# Antibody recognition of a DUF433 domain-containing protein

The target was a DUF433 domain-containing protein from a Poribacteria bacterium.

Target sequence: MKKSMNKVNKMPKRTYKRVNLGKYIVADPYICHGKPTFKGTRKMVHCLIEAFESGFSIDELVDEAELPRAAIVEAIELAAKAVKKYYSVPYPKPKPIEEVIKEEAASSGGVTAGDKG

Starting antibody Fv, numbered sequentially along each chain: VH: DVQLQESGPSLVKPSQTLSLTCSVTGDLIEYDEWSWIRKFPGNRLEYMGYVDYDGITYYNPSLKSRISITRDTSKNQYYLDLNSVTTEDTATYYCANLNEFYWGQGTLVTVSA VL: DIVLTQSPATLSVTPGNSVSLSCRASQSVDNDLHWYQQKSHESPRLLIKYALVRASGIPSRFRGRGRGTRFRLSINSVETEDFGMYFCQQSYEQPITFGGGTKLEIK

This is the structural model for those sequences.
Amino acid sequence: MKKSMNKVNKMPKRTYKRVNLGKYIVADPYICHGKPTFKGTRKMVHCLIEAFESGFSIDELVDEAELPRAAIVEAIELAAKAVKKYYSVPYPKPKPIEEVIKEEAASSGGVTAGDKG
Amino acid sequence: DVQLQESGPSLVKPSQTLSLTCSVTGDLIEYDEWSWIRKFPGNRLEYMGYVDYDGITYYNPSLKSRISITRDTSKNQYYLDLNSVTTEDTATYYCANLNEFYWGQGTLVTVSA
Amino acid sequence: DIVLTQSPATLSVTPGNSVSLSCRASQSVDNDLHWYQQKSHESPRLLIKYALVRASGIPSRFRGRGRGTRFRLSINSVETEDFGMYFCQQSYEQPITFGGGTKLEIK
């Protein structure tokens, strides 16, 4: 019976966009402040991921959170993609294989301090 | 690391307005919901209300329009005013962010003649 | 308003033993149920969020379970630092409400 009037009235006239993140996962600006949730629920993906640190297995989470196993797998895949996308740092190009081979030949042929750097 | 700190008078007379300040560091108040909660003698906790990222407020109906929550984003502070207090308003008052679970240390406010 | 009923009101335990605290909601709150510890003259300390998830820095002896209307907080091998008040809180709908608390005390 009681709905928070403030929740319903927070979002007039803004152009907020729902983002589909997978078969089971959505970021909806009107649900959980736009944090990714499982579709049809208010269960936040990041909380589900944190539950593994609390000692829950996937099978336990299927039961405890009432989520399909595939949804939990999708959450893990999304988290892995996010880690890769947002926390990778700039890197130097790998040396060409020919250059690596030359350096190994020079290093094993000499015992003096080679190029260190 | 986000910190919340309540400040204001520790003694208020009946019929006056109880006014408290929450000072927030480590986060910007314009980007989340910020709440007031109080704990009565006897350990009963009561949610009082919030001010959100748009400056829109929610007040617990139990407070019967006696409550006002405001903010000043330039000072990164938000405020509680509770009007027409009685001795039944004696409590420890907390500011908090209940989305991220940050709590202030709490401040005891005694209402007595 | 959603009423949260905690039981027992007081729980006496010898350190080293395990305990379980109950919180029951008057209507479903799904997983939107949180557990706090509060010691005298301190602010509430979050233990478990969203029924299941330990907050950062909380020892693994604290475990939360439940959904809907019935929730439990387990403390395995209670330590002397665990004595104090424990509260549940729902965030499913406004107004946010708290349970009446369980006092955990030394036997």

All structures, and all effects of substitutions on binding, were computed rather than measured.

## VH E33D

VH E33, in CDR-H1, hydrogen-bonded to target H33. Shortening it to aspartate was predicted to boost binding, and this mutant became the parent for subsequent substitutions. The hydrogen bond survived, while the pose shifted and VL R54 lost a hydrogen bond to the backbone of target S54. These contacts did not explain the gain.

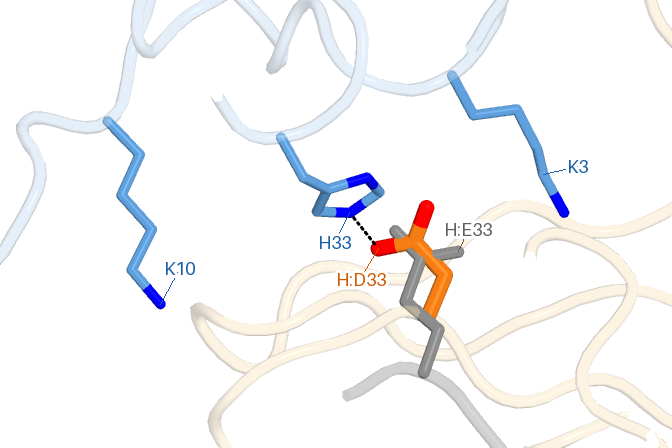
VH E33D beside target K3, K10 and H33, with the old side chain in gray, the new one in orange and target residues in blue. Dashes in these pictures mark polar contacts in a single prediction; only those that persist from model to model count as bonds in the text.

## VL Y50F and L52R

In CDR-L2, VL Y50 rested against target M44 and C47, and VL L52 against target F56 and E64. Together, Y50F and L52R were predicted to diminish binding sharply, and no reliable pose emerged. Arginine may have suited F56 less well than leucine did, or the tyrosine hydroxyl may have mattered.

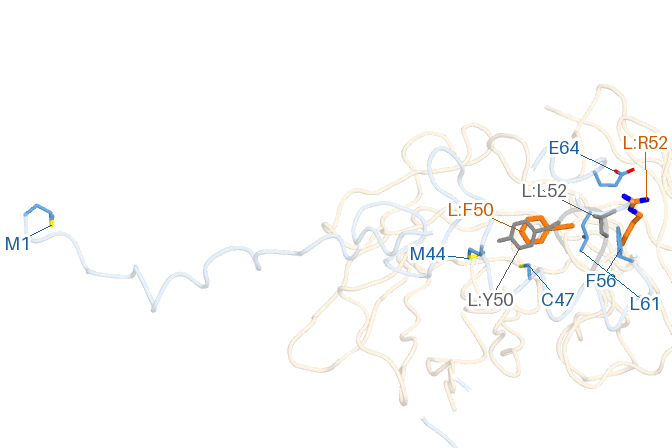
VL Y50F and L52R with target M44, C47, F56, L61 and E64.

## VL D30S and D32E

Two CDR-L1 aspartates were replaced. In the parent, VL D30 formed a salt bridge with target K43 but lay near the like charge of target E66, while VL D32 only grazed target R42. D30S with D32E was predicted to boost binding, and both were carried forward.

In a shifted pose, VL E32 formed a salt bridge with R42, VL S30 brushed K43, and VL N31 lost its hydrogen bonds to K43 and the target E64 backbone. A longer reach toward R42, less repulsion from E66, or both probably outweighed the losses.

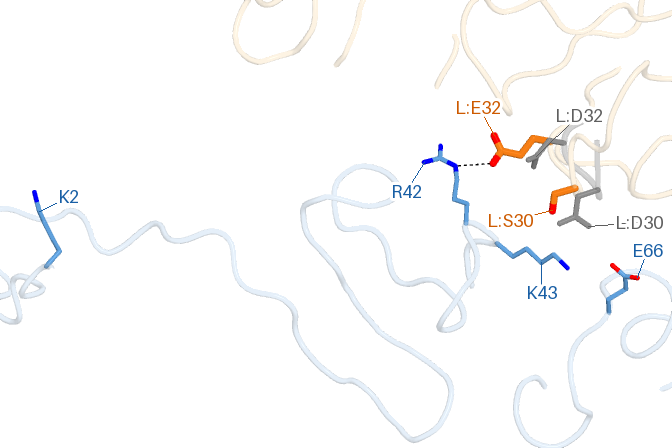
VL D30S and D32E with target R42, K43 and E66.

## VH Y53H and VL Y50H

Histidine replaced both VH Y53, which lay against target H33 from CDR-H2, and VL Y50, which covered target M44 and C47. The prediction was diminished binding, so the parent was kept. VH H53 made no lasting contact, although VL H50 retained its partners and the altered pose let VH E100 pair with target K35. The smaller, more polar rings may have packed less effectively.

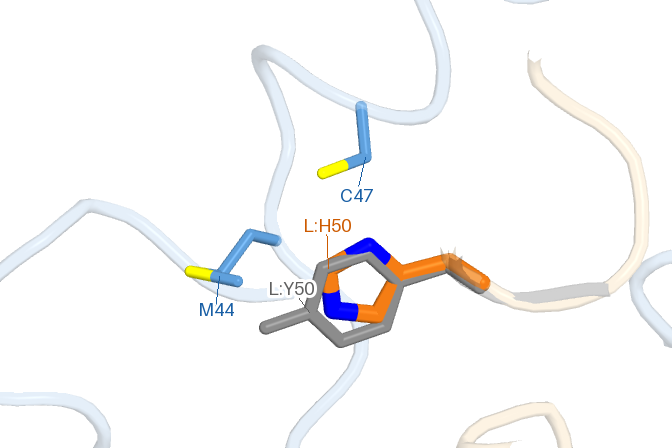
VL Y50H with target M44 and C47.

## VL E32L and R54W

VL E32, the salt-bridge partner of target R42, became leucine. VL R54, a CDR-L2 residue that leaned on target S54 and hydrogen-bonded to it through its own backbone, became tryptophan. This pair was predicted to diminish binding greatly. The mutant could not be placed with confidence; removing the charge opposite R42 was a plausible cause, as was the bulk of tryptophan.

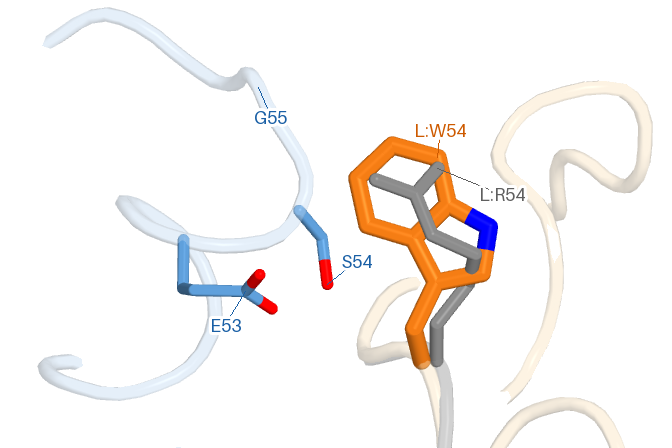
VL R54W, laid onto the parent's pose, with target E53, S54 and G55.

## VH E100N and VL N31I

VH E100 in CDR-H3 and VL N31 in CDR-L1 made only glancing contact with target K35 and K43, respectively. Changing them to asparagine and isoleucine was predicted to diminish binding. The pose moved, with VL I31 settling against K43 and VH N100 holding no steady contact. The new packing perhaps failed to repay a lost attraction between glutamate and lysine, which can act without close contact.

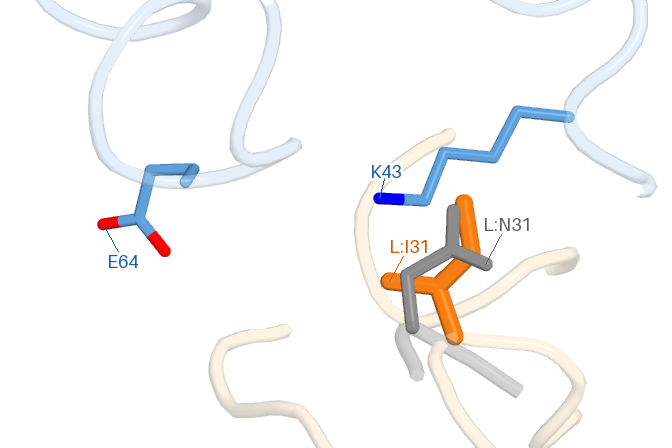
VL N31I with target K43 and E64.

## VL E32P

Proline was substituted for VL E32, which had paired with target R42. Alone, it was predicted to diminish binding severely. VL P32 made no persistent contact, and the pose changed. The result suggested that the salt bridge was important, although proline also restricts the backbone and may have distorted CDR-L1.

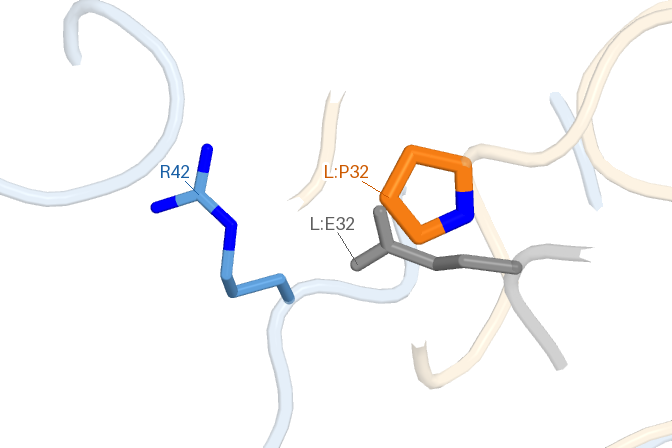
VL E32P with target R42.

## VL Y50I and R54N

This mutant put isoleucine in place of VL Y50, against target M44 and C47, and asparagine in place of VL R54, against target S54. Binding was predicted to diminish steeply, and there was no dependable pose to inspect. A branched side chain may have been a poor replacement for a flat ring, but its effect could not be separated from that of R54N.

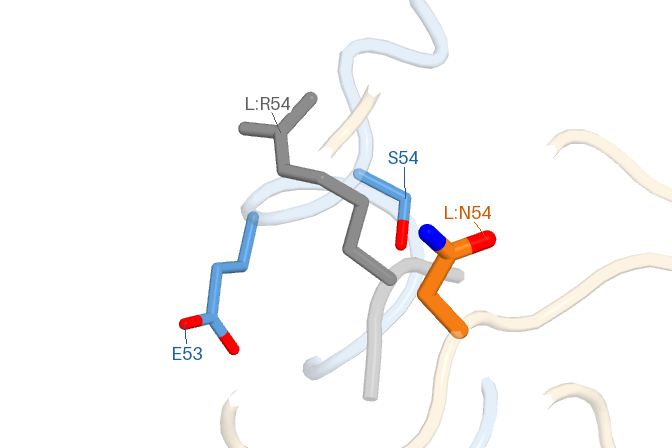
VL R54N with target E53 and S54.

## VH D33L and VL Y50I

VL Y50I, opposite target M44 and C47, was next combined with leucine at VH D33, the hydrogen-bond partner of target H33. The combination was predicted to diminish binding greatly, again without a trustworthy pose. A leucine side chain cannot hydrogen-bond, so a polar anchor was presumably lost along with the aromatic packing.

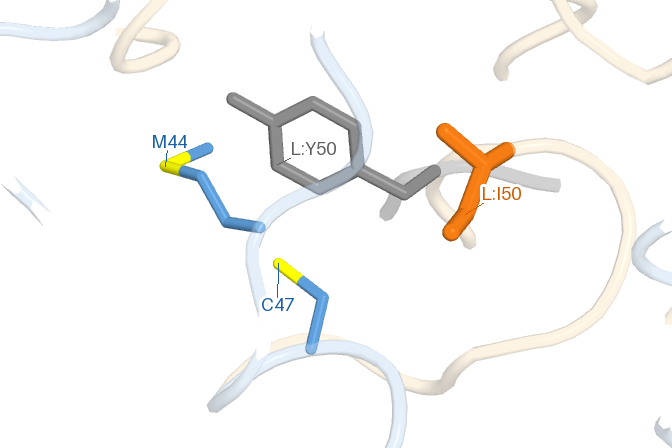
VL Y50I with target M44 and C47.

## VH N99H and VL K49N

VH N99, in CDR-H3, lightly touched target H33, and the framework residue VL K49 formed a salt bridge with target E50. N99H with K49N was predicted to diminish binding. VH H99 still only skimmed H33, and VL N49 had no stable partner. The shifted pose brought VL R63 into a salt bridge with target E60, which apparently did not compensate for the one lost at E50.

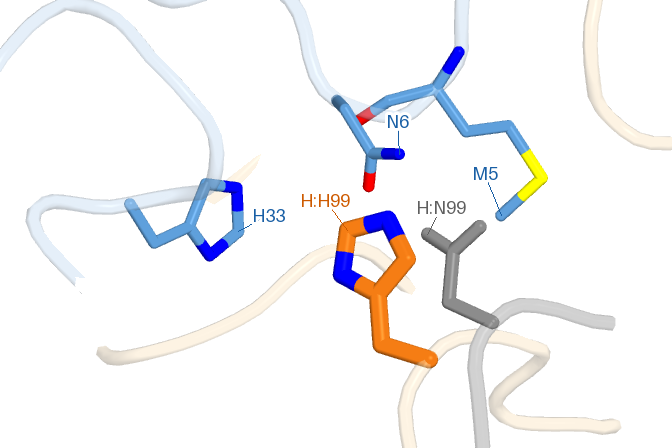
VH N99H with target M5, N6 and H33.

## VL Y50D

VL Y50, the ring lying on target M44 and C47, was changed to aspartate. This single substitution was predicted to diminish binding sharply. VL D50 scarcely reached either residue, although the pose rearranged so that VL R63 met target F56 and paired with E60. A short, charged side chain was probably ill suited to this nonpolar, sulfur-containing patch.

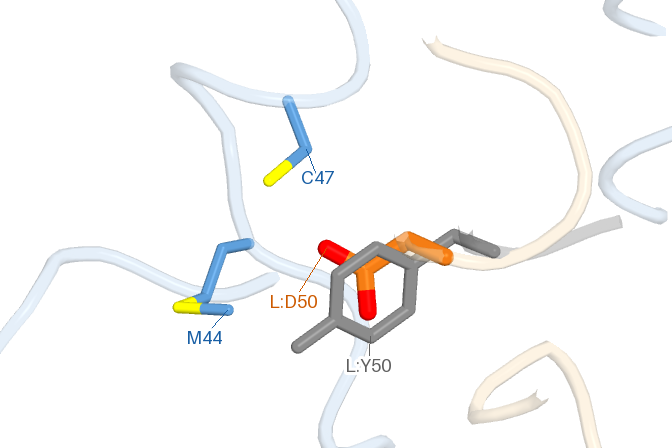
VL Y50D with target M44 and C47.

## VH D33E and VL N31Q

Both substitutions added a methylene group, one to VH D33, hydrogen-bonded to target H33, and one to VL N31, which grazed target K43. Lengthening them was predicted to diminish binding. VL Q31 gained a hydrogen bond to the target E64 backbone, but VH E33 kept only marginal contact with the histidine. This agreed with the earlier preference for aspartate, though glutamine may have contributed.

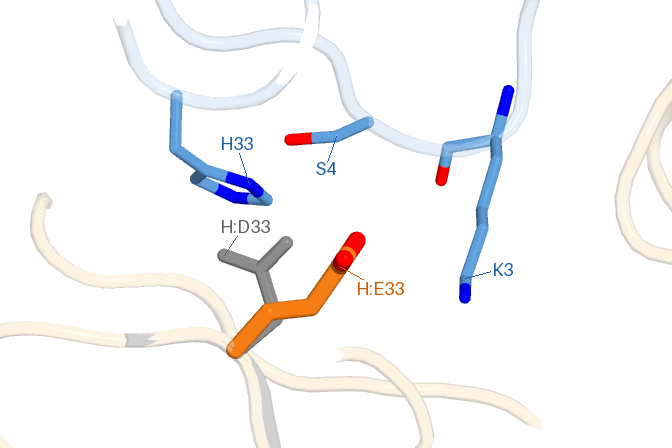
VH D33E, with the parent laid onto the mutant's pose, beside target K3, S4 and H33.

## VH D33F and VL L52V

Phenylalanine replaced VH D33 at its hydrogen bond with target H33, and valine replaced VL L52 against target F56 and E64. Greatly diminished binding was predicted, and the pose was too uncertain to interpret. Loss of the polar contact, crowding by the ring and the shorter reach of valine were all possible causes.

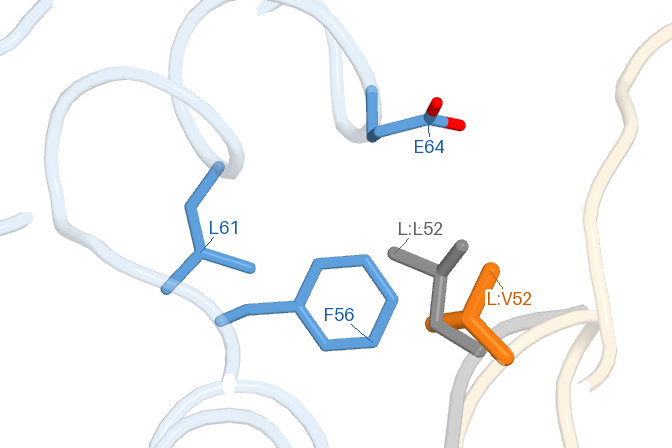
VL L52V with target F56, L61 and E64.

## VH D33E and VL V53A

VH D33, bonded to target H33, was returned to glutamate, while VL V53, seated on target E50 and A51 from CDR-L2, was trimmed to alanine. The mutant was predicted to diminish binding. VH E33 kept the hydrogen bond in a shifted pose, but VL A53 packed only against E50. Poorer coverage of the target helix may have added to a cost from the longer acid.

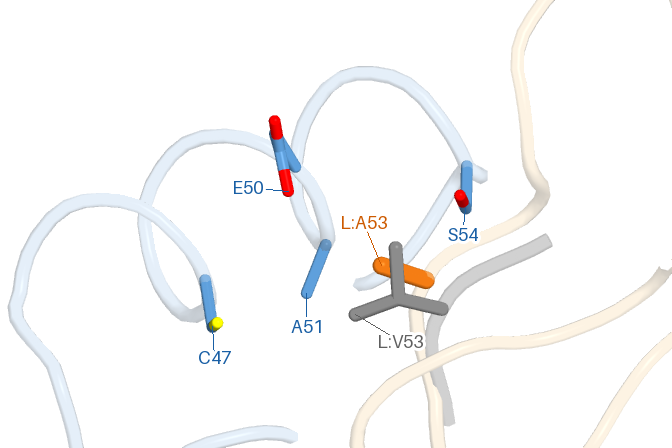
VL V53A with target C47, E50, A51 and S54.

## VL N31S and R54H

VL N31, at the edge of target K43, became serine, and VL R54, on target S54, became histidine. The two were predicted to diminish binding, leaving the parent unchanged. Yet VL H54 kept its contacts with S54 and added a hydrogen bond, VL S31 brushed target K43 and E64, and VH E100 paired with target K35 as the pose moved. The contacts offered no clear reason for the decline.

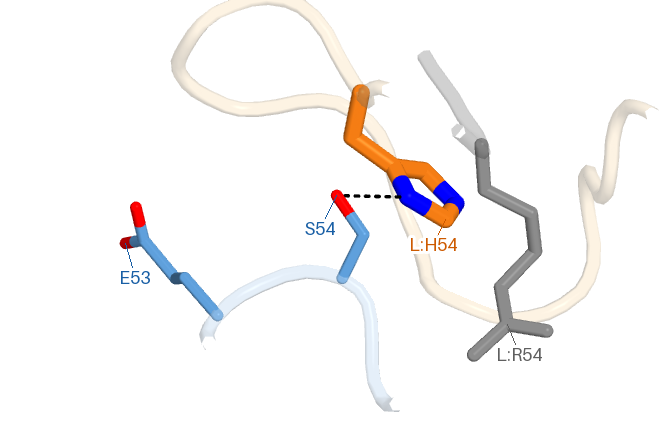
VL R54H with target E53 and S54.

## VH N99R and VL Y92W

Arginine was introduced at VH N99, which just reached target H33, and tryptophan at VL Y92, a CDR-L3 residue with no regular target contact. The pair was predicted to boost binding, and the mutant became the parent.

In the adjusted pose, VH R99 lay against H33 and hydrogen-bonded to it, despite the nearby positive charge of target K35. VL W92 packed against target R42 and bonded to it through its own backbone. An indole ring is a favorable neighbor for arginine, but either substitution could have supplied the gain.

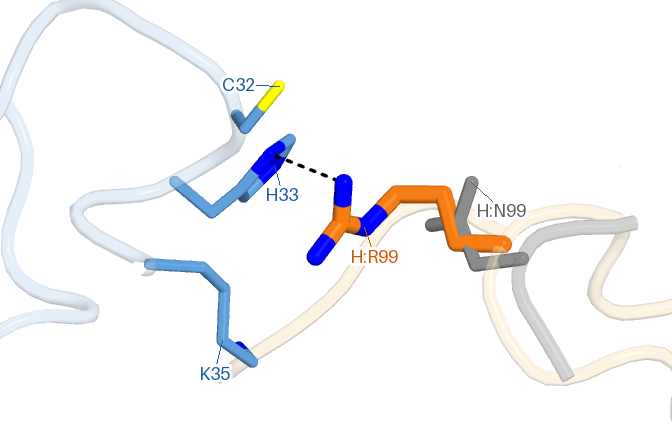
VH N99R with target C32, H33 and K35.

## VL S30Y and E32Q

VL S30, in faint contact with target K43, became tyrosine, and VL E32, paired with target R42, became glutamine. These substitutions were predicted to diminish binding severely and were not kept. VL Y30 found no steady partner, and VL Q32 only grazed R42. VL G66 also lost its backbone hydrogen bond to target E64, and VL R67 its salt bridge with target D63. Since glutamine is about the size of glutamate, lost charge was a likely cause, although the tyrosine could not be excluded.

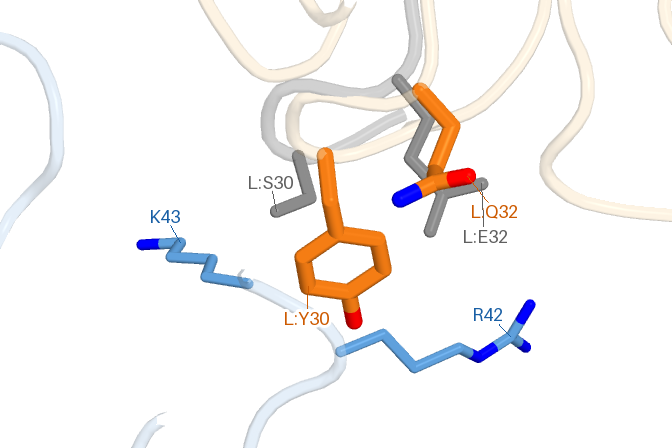
VL S30Y and E32Q with target R42 and K43.

## The final design and the target's preferences

The best design carried VH E33D and N99R with VL D30S, D32E and Y92W. Together they were predicted to boost binding greatly over the starting antibody, with a confidently modelled interface.

Final sequence: VH: DVQLQESGPSLVKPSQTLSLTCSVTGDLIEYDDWSWIRKFPGNRLEYMGYVDYDGITYYNPSLKSRISITRDTSKNQYYLDLNSVTTEDTATYYCANLREFYWGQGTLVTVSA VL: DIVLTQSPATLSVTPGNSVSLSCRASQSVSNELHWYQQKSHESPRLLIKYALVRASGIPSRFRGRGRGTRFRLSINSVETEDFGMYFCQQSWEQPITFGGGTKLEIK

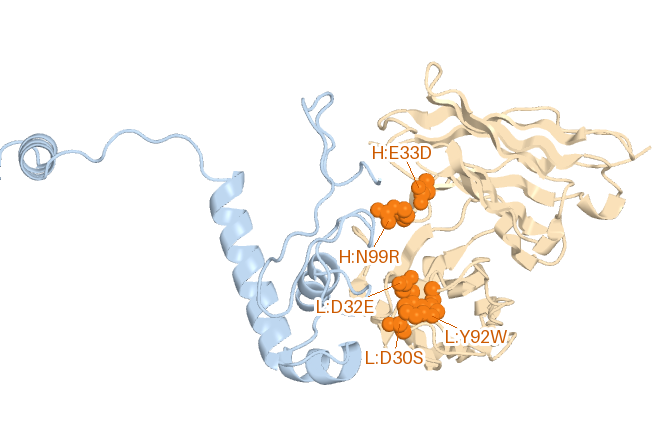
The final complex, with the target in pale blue, the antibody in pale orange and side chains that differ from the start as orange spheres.

The predictions favored a binder that met target R42 with a long acidic side chain, VL E32, and covered target M44 and C47 with a tyrosine, VL Y50. Every mutant that replaced either residue fared worse, including single substitutions at each. At target H33, they favored the short acid VH D33 over glutamate. VH R99 and VL W92 added packing and hydrogen bonds at target H33 and R42, but were supported only as a pair, just as the small, neutral VL S30 was supported only alongside VL E32.

The rest of the modelled interface relied on nonpolar VL L52 and V53 against the target's F56 and neighboring helices, and on VL R54 at target E53 and S54. Basic framework residues matched the target's acids: VL K49 met E50, VL R65 met E60 and E64, and VL R67 met D63 and E66. These two arginines were never varied.

The predictions argued against removing the charge at VL 32 or placing a short acid at VL 50. Less directly, the double mutants argued against nonpolar residues at VH 33 and shorter side chains at VL 49, 52, 53 and 54. An extra hydrogen bond or salt bridge elsewhere did not reliably make up for disturbing these positions.